User: The target is a DUF1330 domain-containing protein from an Alphaproteobacteria bacterium.

Target sequence: METYIIFTREEPIQDEAAMQAYRAINASGPRTEGLEALAVYGEITGLEGETPDGAVVLKFPDRATALKWYYSPKYQEALAHRKRAANYRAFMIEGLSTGTGQAG

Starting nanobody, numbered sequentially along the chain: QVQLQESGGGLVQAGGSLRLSCAASGSTSGIYVMGWYRQAPGKQREFVAISVGEITDLAGSVKGRFTISRDNAKNTVYLQMNSLEPEDTAVYYCNVGVGDDDYWGQGTQVTVSA

Computed backbone of the complex, before any changes:
């Protein structure tokens, strides 16, 4: 089943040089096959609760591809910089098998 | 460059067990992920099991029946397959990730007869 990894940046960037290092590593090398970026720090409208400083939604063809990407040596190197740059939450969620998109 | 040697496939009756092994050799120091995929005739290759870091994950169709394990000292991944069903009949492929590259084994046939 299609799988999503969702990131929210919970606070403003505290180390911009570290954020730039994170971006540079992610931009380098070949793209992960089947990875689609659905939202990358687009404008956020807060509806309830505390609004994140930023958010990213990535889509993968399955759980294995998502886990391979997240734990790849390249992403893990980038992650070390991201952790110094800002406070994030990240989680993986499996998508719908039929794609019905039911509201919550 | 990584070479993969799969073993343990064969013919088994429904309800039986098999244990697949895949040993990696060559430039193995960068292996970060090892796993198993399968392809039945006329179907696309599908995920079966993965071991990455301290995390393992299994496809829903095999959860509770299959177990994946690794011996990092031997660069070997295992798939213990229990309670086999005819629907498990497929060629099983070992897959390892090294840096940005994926390596695939030649496949080992598993046939489960009713």
């Amino acid at each position: 089943m299609e799988t999503y990894i969702i990131f929210t940046r919970e606070e403003p960037i505290q180390d911009e040089a570290a954020m730039q290092a994170y971006r540079a590593i992610n931009a380098s090398g070949p793209r992960t096959e089947g990875l689609e970026a659905l939202a990358v720090y687009g404008e956020i409208t807060g509806l309830e609760g505390e609004t994140p400083d930023g958010a990213v939604v990535l889509k993968f063809p399955d759980r294995a591809t998502a886990l391979k990407w997240y734990y790849s040596p390249k992403y893990q190197e980038a992650l070390a910089h991201r952790k110094r740059a800002a406070n994030y939450r990240a989680f993986m969620i499996e998508g719908l098998s039929t794609g019905t998109g039911q509201a919550g | 460059q990584v070479q993969l040697q799969e073993s343990g496939g064969g013919l088994v009756q429904a309800g039986g067990s098999l244990r697949l092994s895949c040993a990696a050799s060559g430039s193995t120091s960068g292996i970060y992920v090892m796993g198993w995929y399968r392809q039945a005739p006329g179907k696309q290759r599908e995920f079966v099991a993965i071991s990455v870091g301290e995390i393992t994950d299994l496809a829903g169709s095999v959860k509770g029946r299959f177990t994946i394990s690794r011996d990092n000292a031997k660069n070997t991944v295992y798939l213990q397959m229990n309670s086999l069903e005819p629907e498990d009949t497929a060629v099983y492929y070992c897959n390892v990730g090294v840096g940005d590259d994926d390596y695939w084994g030649q496949g080992t046939q598993v046939t489960v007869s009713a």

Model: All structures here are computational predictions, and each outcome is calculated from the modelled interface rather than measured.

User: What does G53P do in the binder's CDR2?

Model: Gly53 has no consistent contact with the target. Replacing it with proline is predicted to be helpful. The new ring rests against target Tyr71, probably adding nonpolar contact while restricting a flexible loop. This mutant becomes the parent, the design on which further mutations are made.

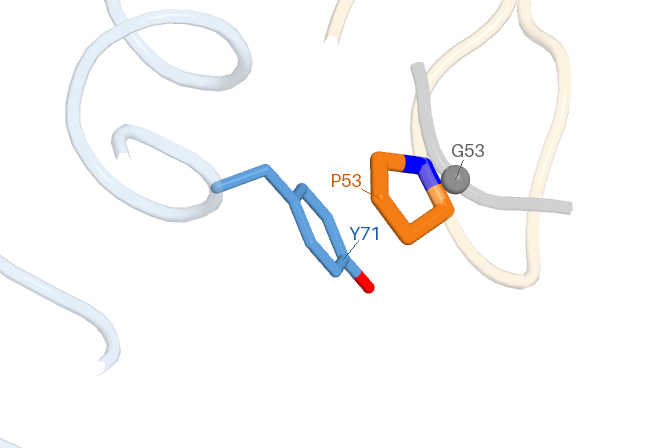
G53P is shown beside target Tyr71, with the old side chain gray, the new one orange and the target's residues blue. In every panel, a dashed line is a polar contact in that particular model; the description keeps to bonds found in a majority of the models.

User: What about E54R, next door?

Model: The binder's Glu54 only grazes target Tyr71. The mutant underperforms the parent in silico. Arg54 finds no lasting partner, and binder Tyr32 loses its hydrogen bond to the backbone of target Lys68. The charge reversal may be a poor match for a site that already carries the positive Arg63 and Lys68. The parent keeps Glu54.

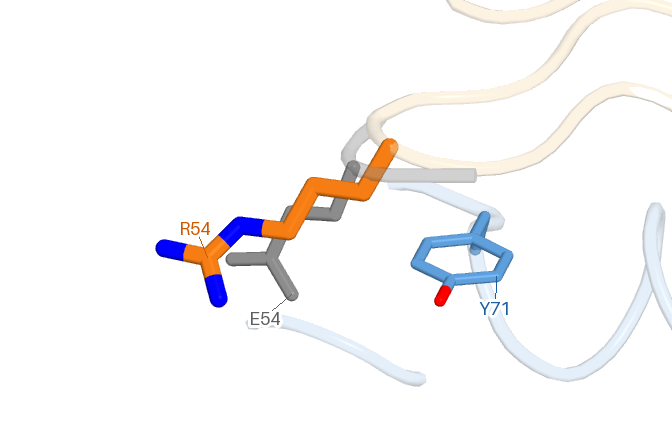
E54R is shown with target Tyr71.

User: How does G97N in CDR3 fare?

Model: Gly97 makes no regular contact with the target, and this mutation is computed to be unfavorable. Asn97 lies against target Lys68 and hydrogen bonds to it, but that lysine loses its salt bridge to binder Asp102 and its backbone hydrogen bond with binder Tyr32. The new interactions seem not to repay those losses, and the parent is unchanged.

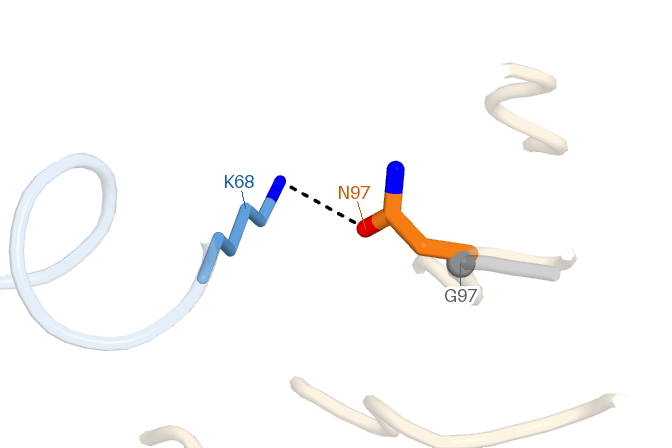
G97N is shown with target Lys68.

User: Suppose Y32K and D57E are made together.

Model: Tyr32, in CDR1, covers target Lys68, Tyr71, Ser72 and Pro73 and hydrogen bonds to the Lys68 backbone. Asp57, in CDR2, forms a salt bridge with target Arg63 and touches Leu67. The pair is strongly disfavored by the calculation. The mutant cannot be placed reliably on the target, so its contacts are unknown. Losing the aromatic ring or lengthening the acidic side chain could each be responsible. Neither mutation is kept.

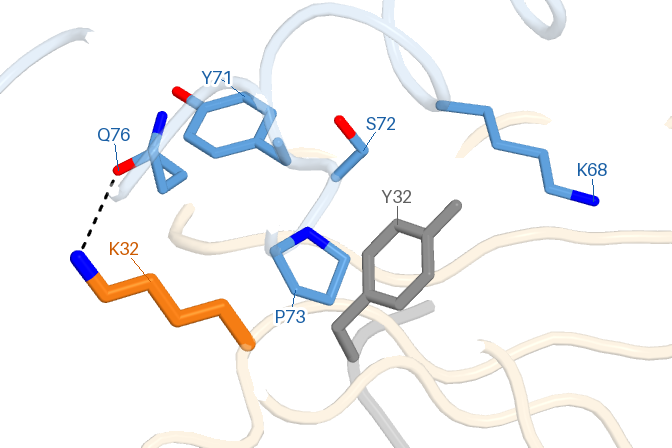
Y32K is shown with target Lys68, Tyr71, Ser72, Pro73 and Gln76.

User: And Y32W with L58Y?

Model: Tyr32 again starts with its backbone hydrogen bond and its patch of target Lys68, Tyr71, Ser72 and Pro73, while Leu58 in CDR2 makes a backbone hydrogen bond to target Arg63. This combination is predicted to stabilize the complex. Trp32 covers the same patch without the hydrogen bond, Tyr58 only brushes Arg63, and binder Val52 loses touch with target Leu67. The broader tryptophan ring may make up for these losses, though the two mutations cannot be judged separately. Both enter the parent.

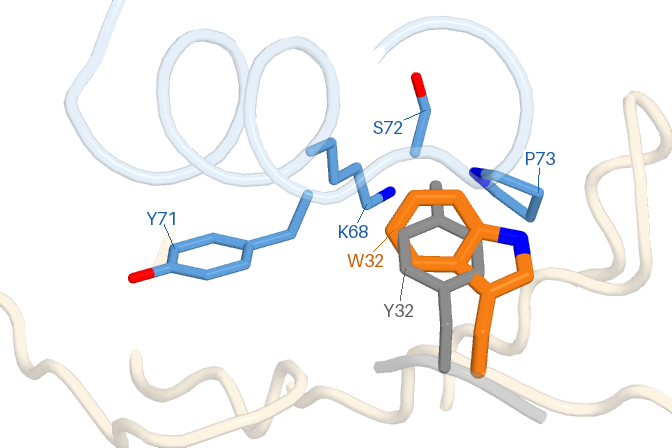
Y32W is shown with target Lys68, Tyr71, Ser72 and Pro73.

User: What happens with W32Y and P53G, which restore two starting residues?

Model: Trp32 spans that same target patch, and Pro53 leans on target Tyr71. The double reversion is computed to be unfavorable. Tyr32 regains its hydrogen bond to the Lys68 backbone, Gly53 gives up the Tyr71 contact, and target Leu67 meets binder Ile50 instead of Ile55. This suggests that the two rings together are worth more than the recovered hydrogen bond. Trp32 and Pro53 stay.

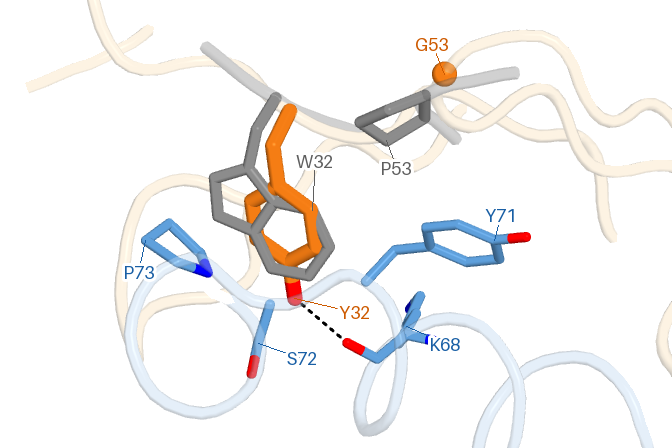
W32Y and P53G are shown with target Lys68, Tyr71, Ser72 and Pro73.

User: How about V33A together with G97N?

Model: Val33, in CDR1, sits against target Lys68, whereas Gly97 has no stable partner. This mutant outperforms the parent in silico. Ala33 no longer holds the contact with Lys68, and Asn97 both lies along the lysine and hydrogen bonds to it. Since G97N alone is disfavored in the earlier parent, the smaller alanine may make room for the asparagine. That is only an inference, because binder positions 32 and 58 also differ between the two cases. Both mutations are carried forward.

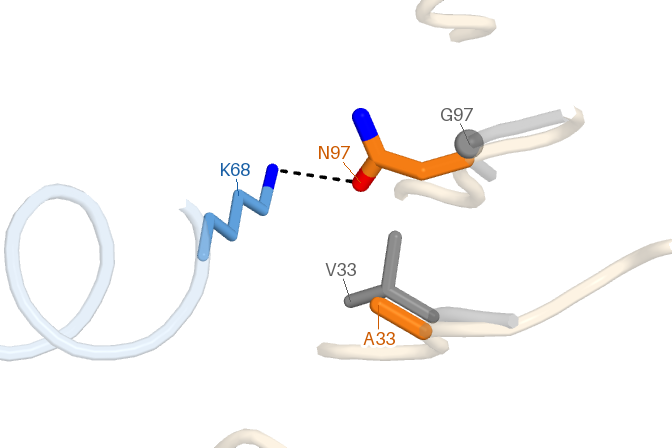
V33A and G97N are shown with target Lys68.

User: What do V52F and N97W do?

Model: Val52, in CDR2, touches target Tyr71, and Asn97 is hydrogen bonded to target Lys68. Together these mutations are predicted to be very harmful. Phe52 reaches target Leu67, Lys68 and Tyr71, and binder Asp100 meets target Pro30, but Trp97 touches Lys68 without a hydrogen bond. Binder Phe47 also parts from target Arg63, and binder Pro53 from Tyr71. The large rings may displace their neighbors while depriving the lysine of a polar partner. The parent stands.

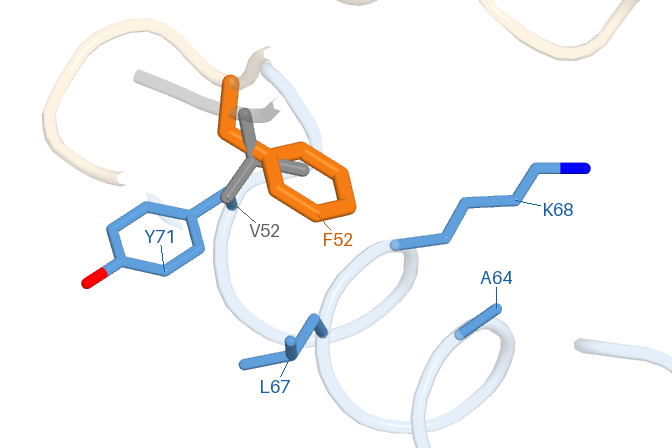
V52F is shown with target Ala64, Leu67, Lys68 and Tyr71.

User: What is predicted for D57Y with D102Q?

Model: Asp57 pairs with target Arg63 and touches Leu67, while Asp102 in CDR3 has no persistent contact in this parent. The calculation heavily disfavors the mutant and yields no trustworthy bound arrangement. Tyrosine cannot form the salt bridge, which is a plausible cause, although D102Q may contribute. Both aspartates remain.

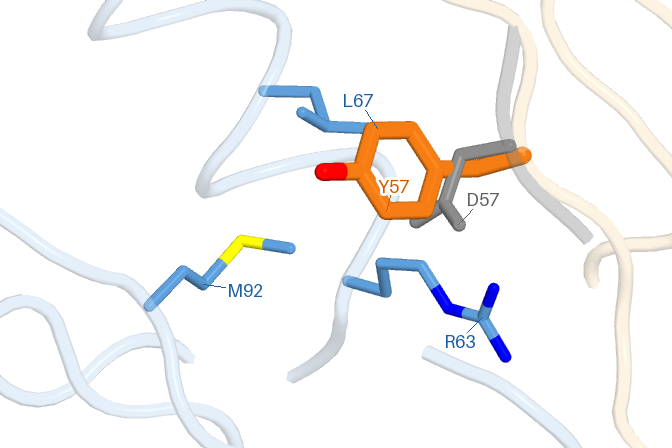
D57Y is shown with target Arg63, Leu67 and Met92.

User: And V52Q combined with E54P?

Model: Val52 and Glu54 both rest against target Tyr71 in the current parent. The mutations are predicted to destabilize the complex severely, leaving the binder's position uncertain. Glutamine puts a polar group at a nonpolar contact, and another proline directly after Pro53 could distort the loop, so either might be the cause. Neither is adopted.

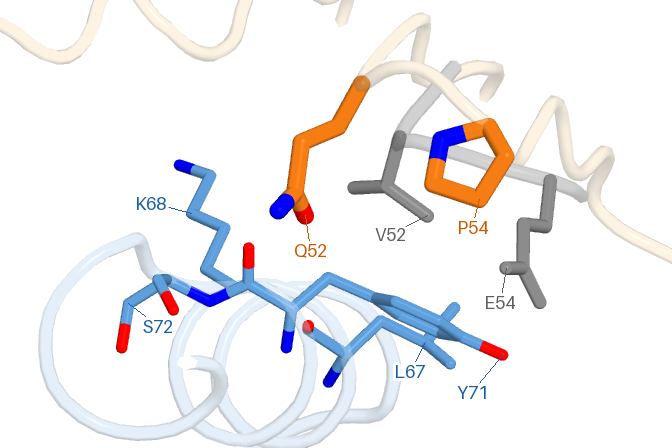
V52Q and E54P are shown with target Leu67, Lys68, Tyr71 and Ser72.

User: In CDR3, what follows from N97R and D102S?

Model: Asn97 lies against target Lys68 and hydrogen bonds to it, and Asp102 lacks a steady partner. The result is computed to be highly unfavorable, with no dependable structure from which to read contacts. Adding a positive charge and removing a negative one may make this loop repel Lys68. The parent is retained.

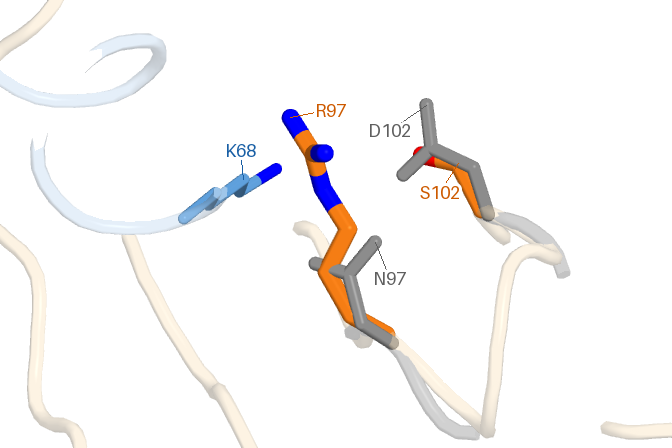
N97R and D102S are shown with target Lys68, with the mutant overlaid on the parent's pose.

User: What does P53V do by itself?

Model: Pro53 sits against target Tyr71. The valine mutant underperforms in silico. Val53 still touches Tyr71, so the contacts do not explain the difference. Proline's constraint on the backbone may matter, which would also fit its advantage over glycine. Pro53 stays.

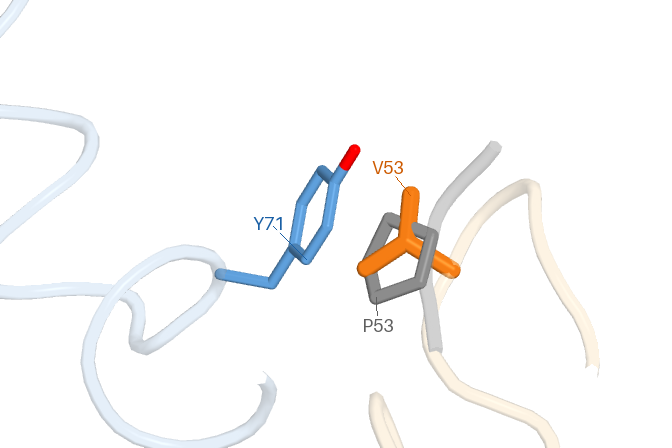
P53V is shown with target Tyr71.

User: How do E54D and Y58F compare with the parent?

Model: Glu54 contacts target Tyr71, and in this parent Tyr58 makes a backbone hydrogen bond to target Arg63. The pair is predicted to be harmless, with no real gain either. Asp54 still meets Tyr71, while Phe58 only skims Arg63. Preserving an acid and an aromatic ring may be enough at these positions. The parent does not change.

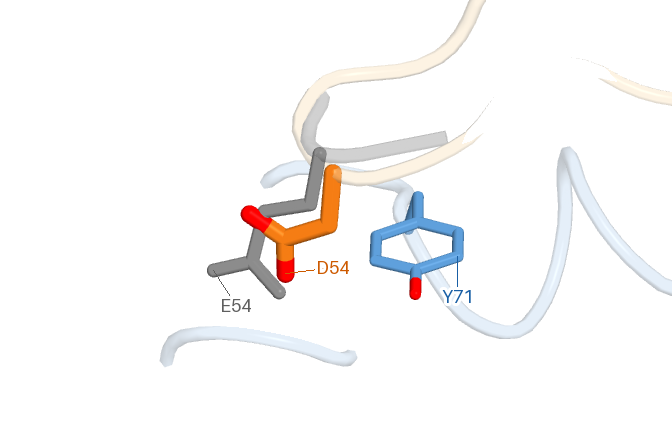
E54D is shown with target Tyr71.

User: What about V52T with D57L?

Model: Val52 touches target Tyr71, and Asp57 has its salt bridge to target Arg63 and its contact with Leu67. This mutant underperforms by a wide margin in silico, and how it would sit on the target is unresolved. Leucine removes the charge facing Arg63, and threonine makes a nonpolar contact more polar. Either could account for the result, and neither is kept.

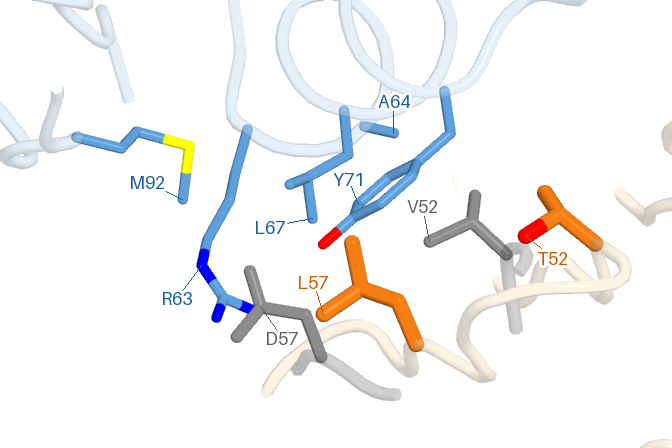
V52T and D57L are shown with target Arg63, Ala64, Leu67, Tyr71 and Met92.

User: And if P53V is paired with Y58E?

Model: Pro53 leans on target Tyr71, and Tyr58 has its backbone hydrogen bond to target Arg63. The combination is predicted to be very harmful. Val53 maintains the Tyr71 contact, but Glu58 hardly reaches Arg63. Binder Asp57 now presses against that arginine, and the binder's own Lys63 comes close to it, bringing like charges together. P53V alone costs less, so Y58E probably adds to the damage, perhaps through that repulsion. The parent stays as it is.

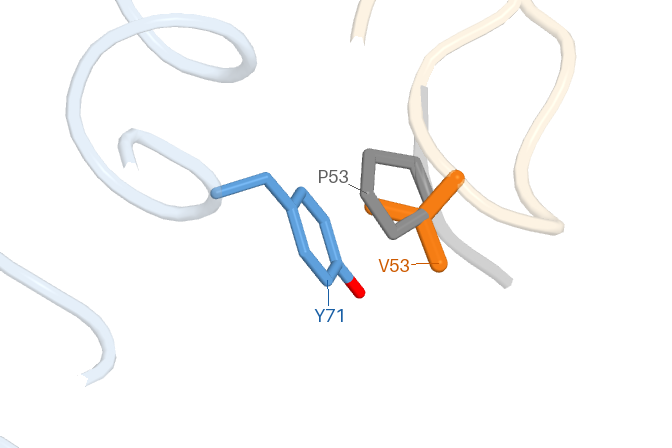
P53V is shown beside target Tyr71.

User: What does I55M do in CDR2?

Model: Ile55 lies against target Leu67 and Tyr71. The mutation is computed to be roughly neutral. Met55 touches the same residues, and binder Asp100 picks up a contact with target Pro30. Either hydrophobic side chain appears able to fill this space, and the parent keeps Ile55.

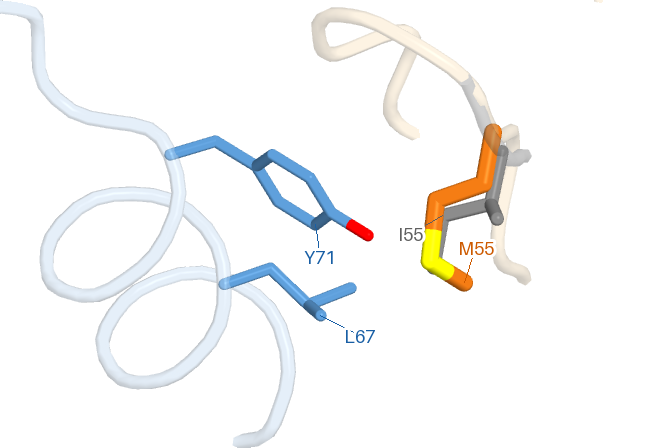
I55M is shown with target Leu67 and Tyr71.

User: Which design comes out best overall?

Model: It is the parent carrying Y32W, V33A, G53P, L58Y and G97N. It far outperforms the starting nanobody in silico, and its interface is predicted with confidence.

Final sequence: QVQLQESGGGLVQAGGSLRLSCAASGSTSGIWAMGWYRQAPGKQREFVAISVPEITDYAGSVKGRFTISRDNAKNTVYLQMNSLEPEDTAVYYCNVNVGDDDYWGQGTQVTVSA

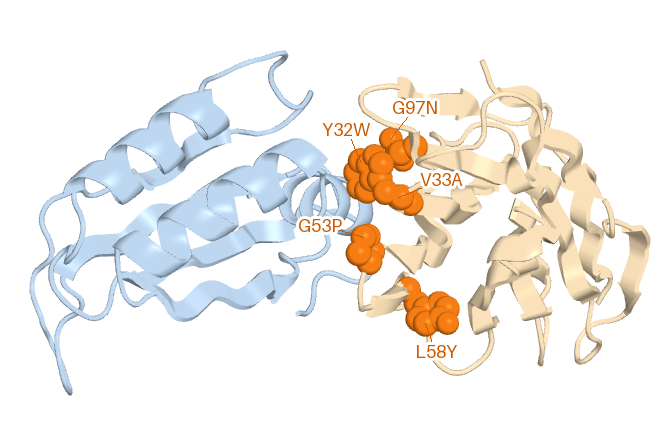
The whole final complex is shown with the target pale blue, the binder pale orange and the side chains that differ from the start as orange spheres.

User: What does this target want from a binder?

Model: The predictions favor close nonpolar contact around target Leu67 and Tyr71, with polar partners for target Arg63 and Lys68.

In the binder's CDR2, that means a compact hydrophobic residue such as valine at 52, proline at 53, and isoleucine or methionine at 55. Either acid is tolerated at 54, and tyrosine or phenylalanine at 58. Asp57 supplies the salt bridge to Arg63. Every mutant that replaces it is strongly disfavored, although each also carries another mutation.

Elsewhere on the binder, the favored arrangement has a broad aromatic ring at 32 covering target Lys68, Tyr71, Ser72 and Pro73, with framework Phe47 against target Arg63 and Ala64. Target Lys68 rests against binder Ile50 and hydrogen bonds to Asn95 and Asn97, with Asn97 favored in a design that also has the small Ala33.

The calculations argue against adding positive charge near this already basic site, and against glutamate at 58. On the evidence of paired mutations, they also discourage polar side chains at 52 and bulky rings at 52 and 97. A new contact is best judged together with the neighboring contacts it displaces.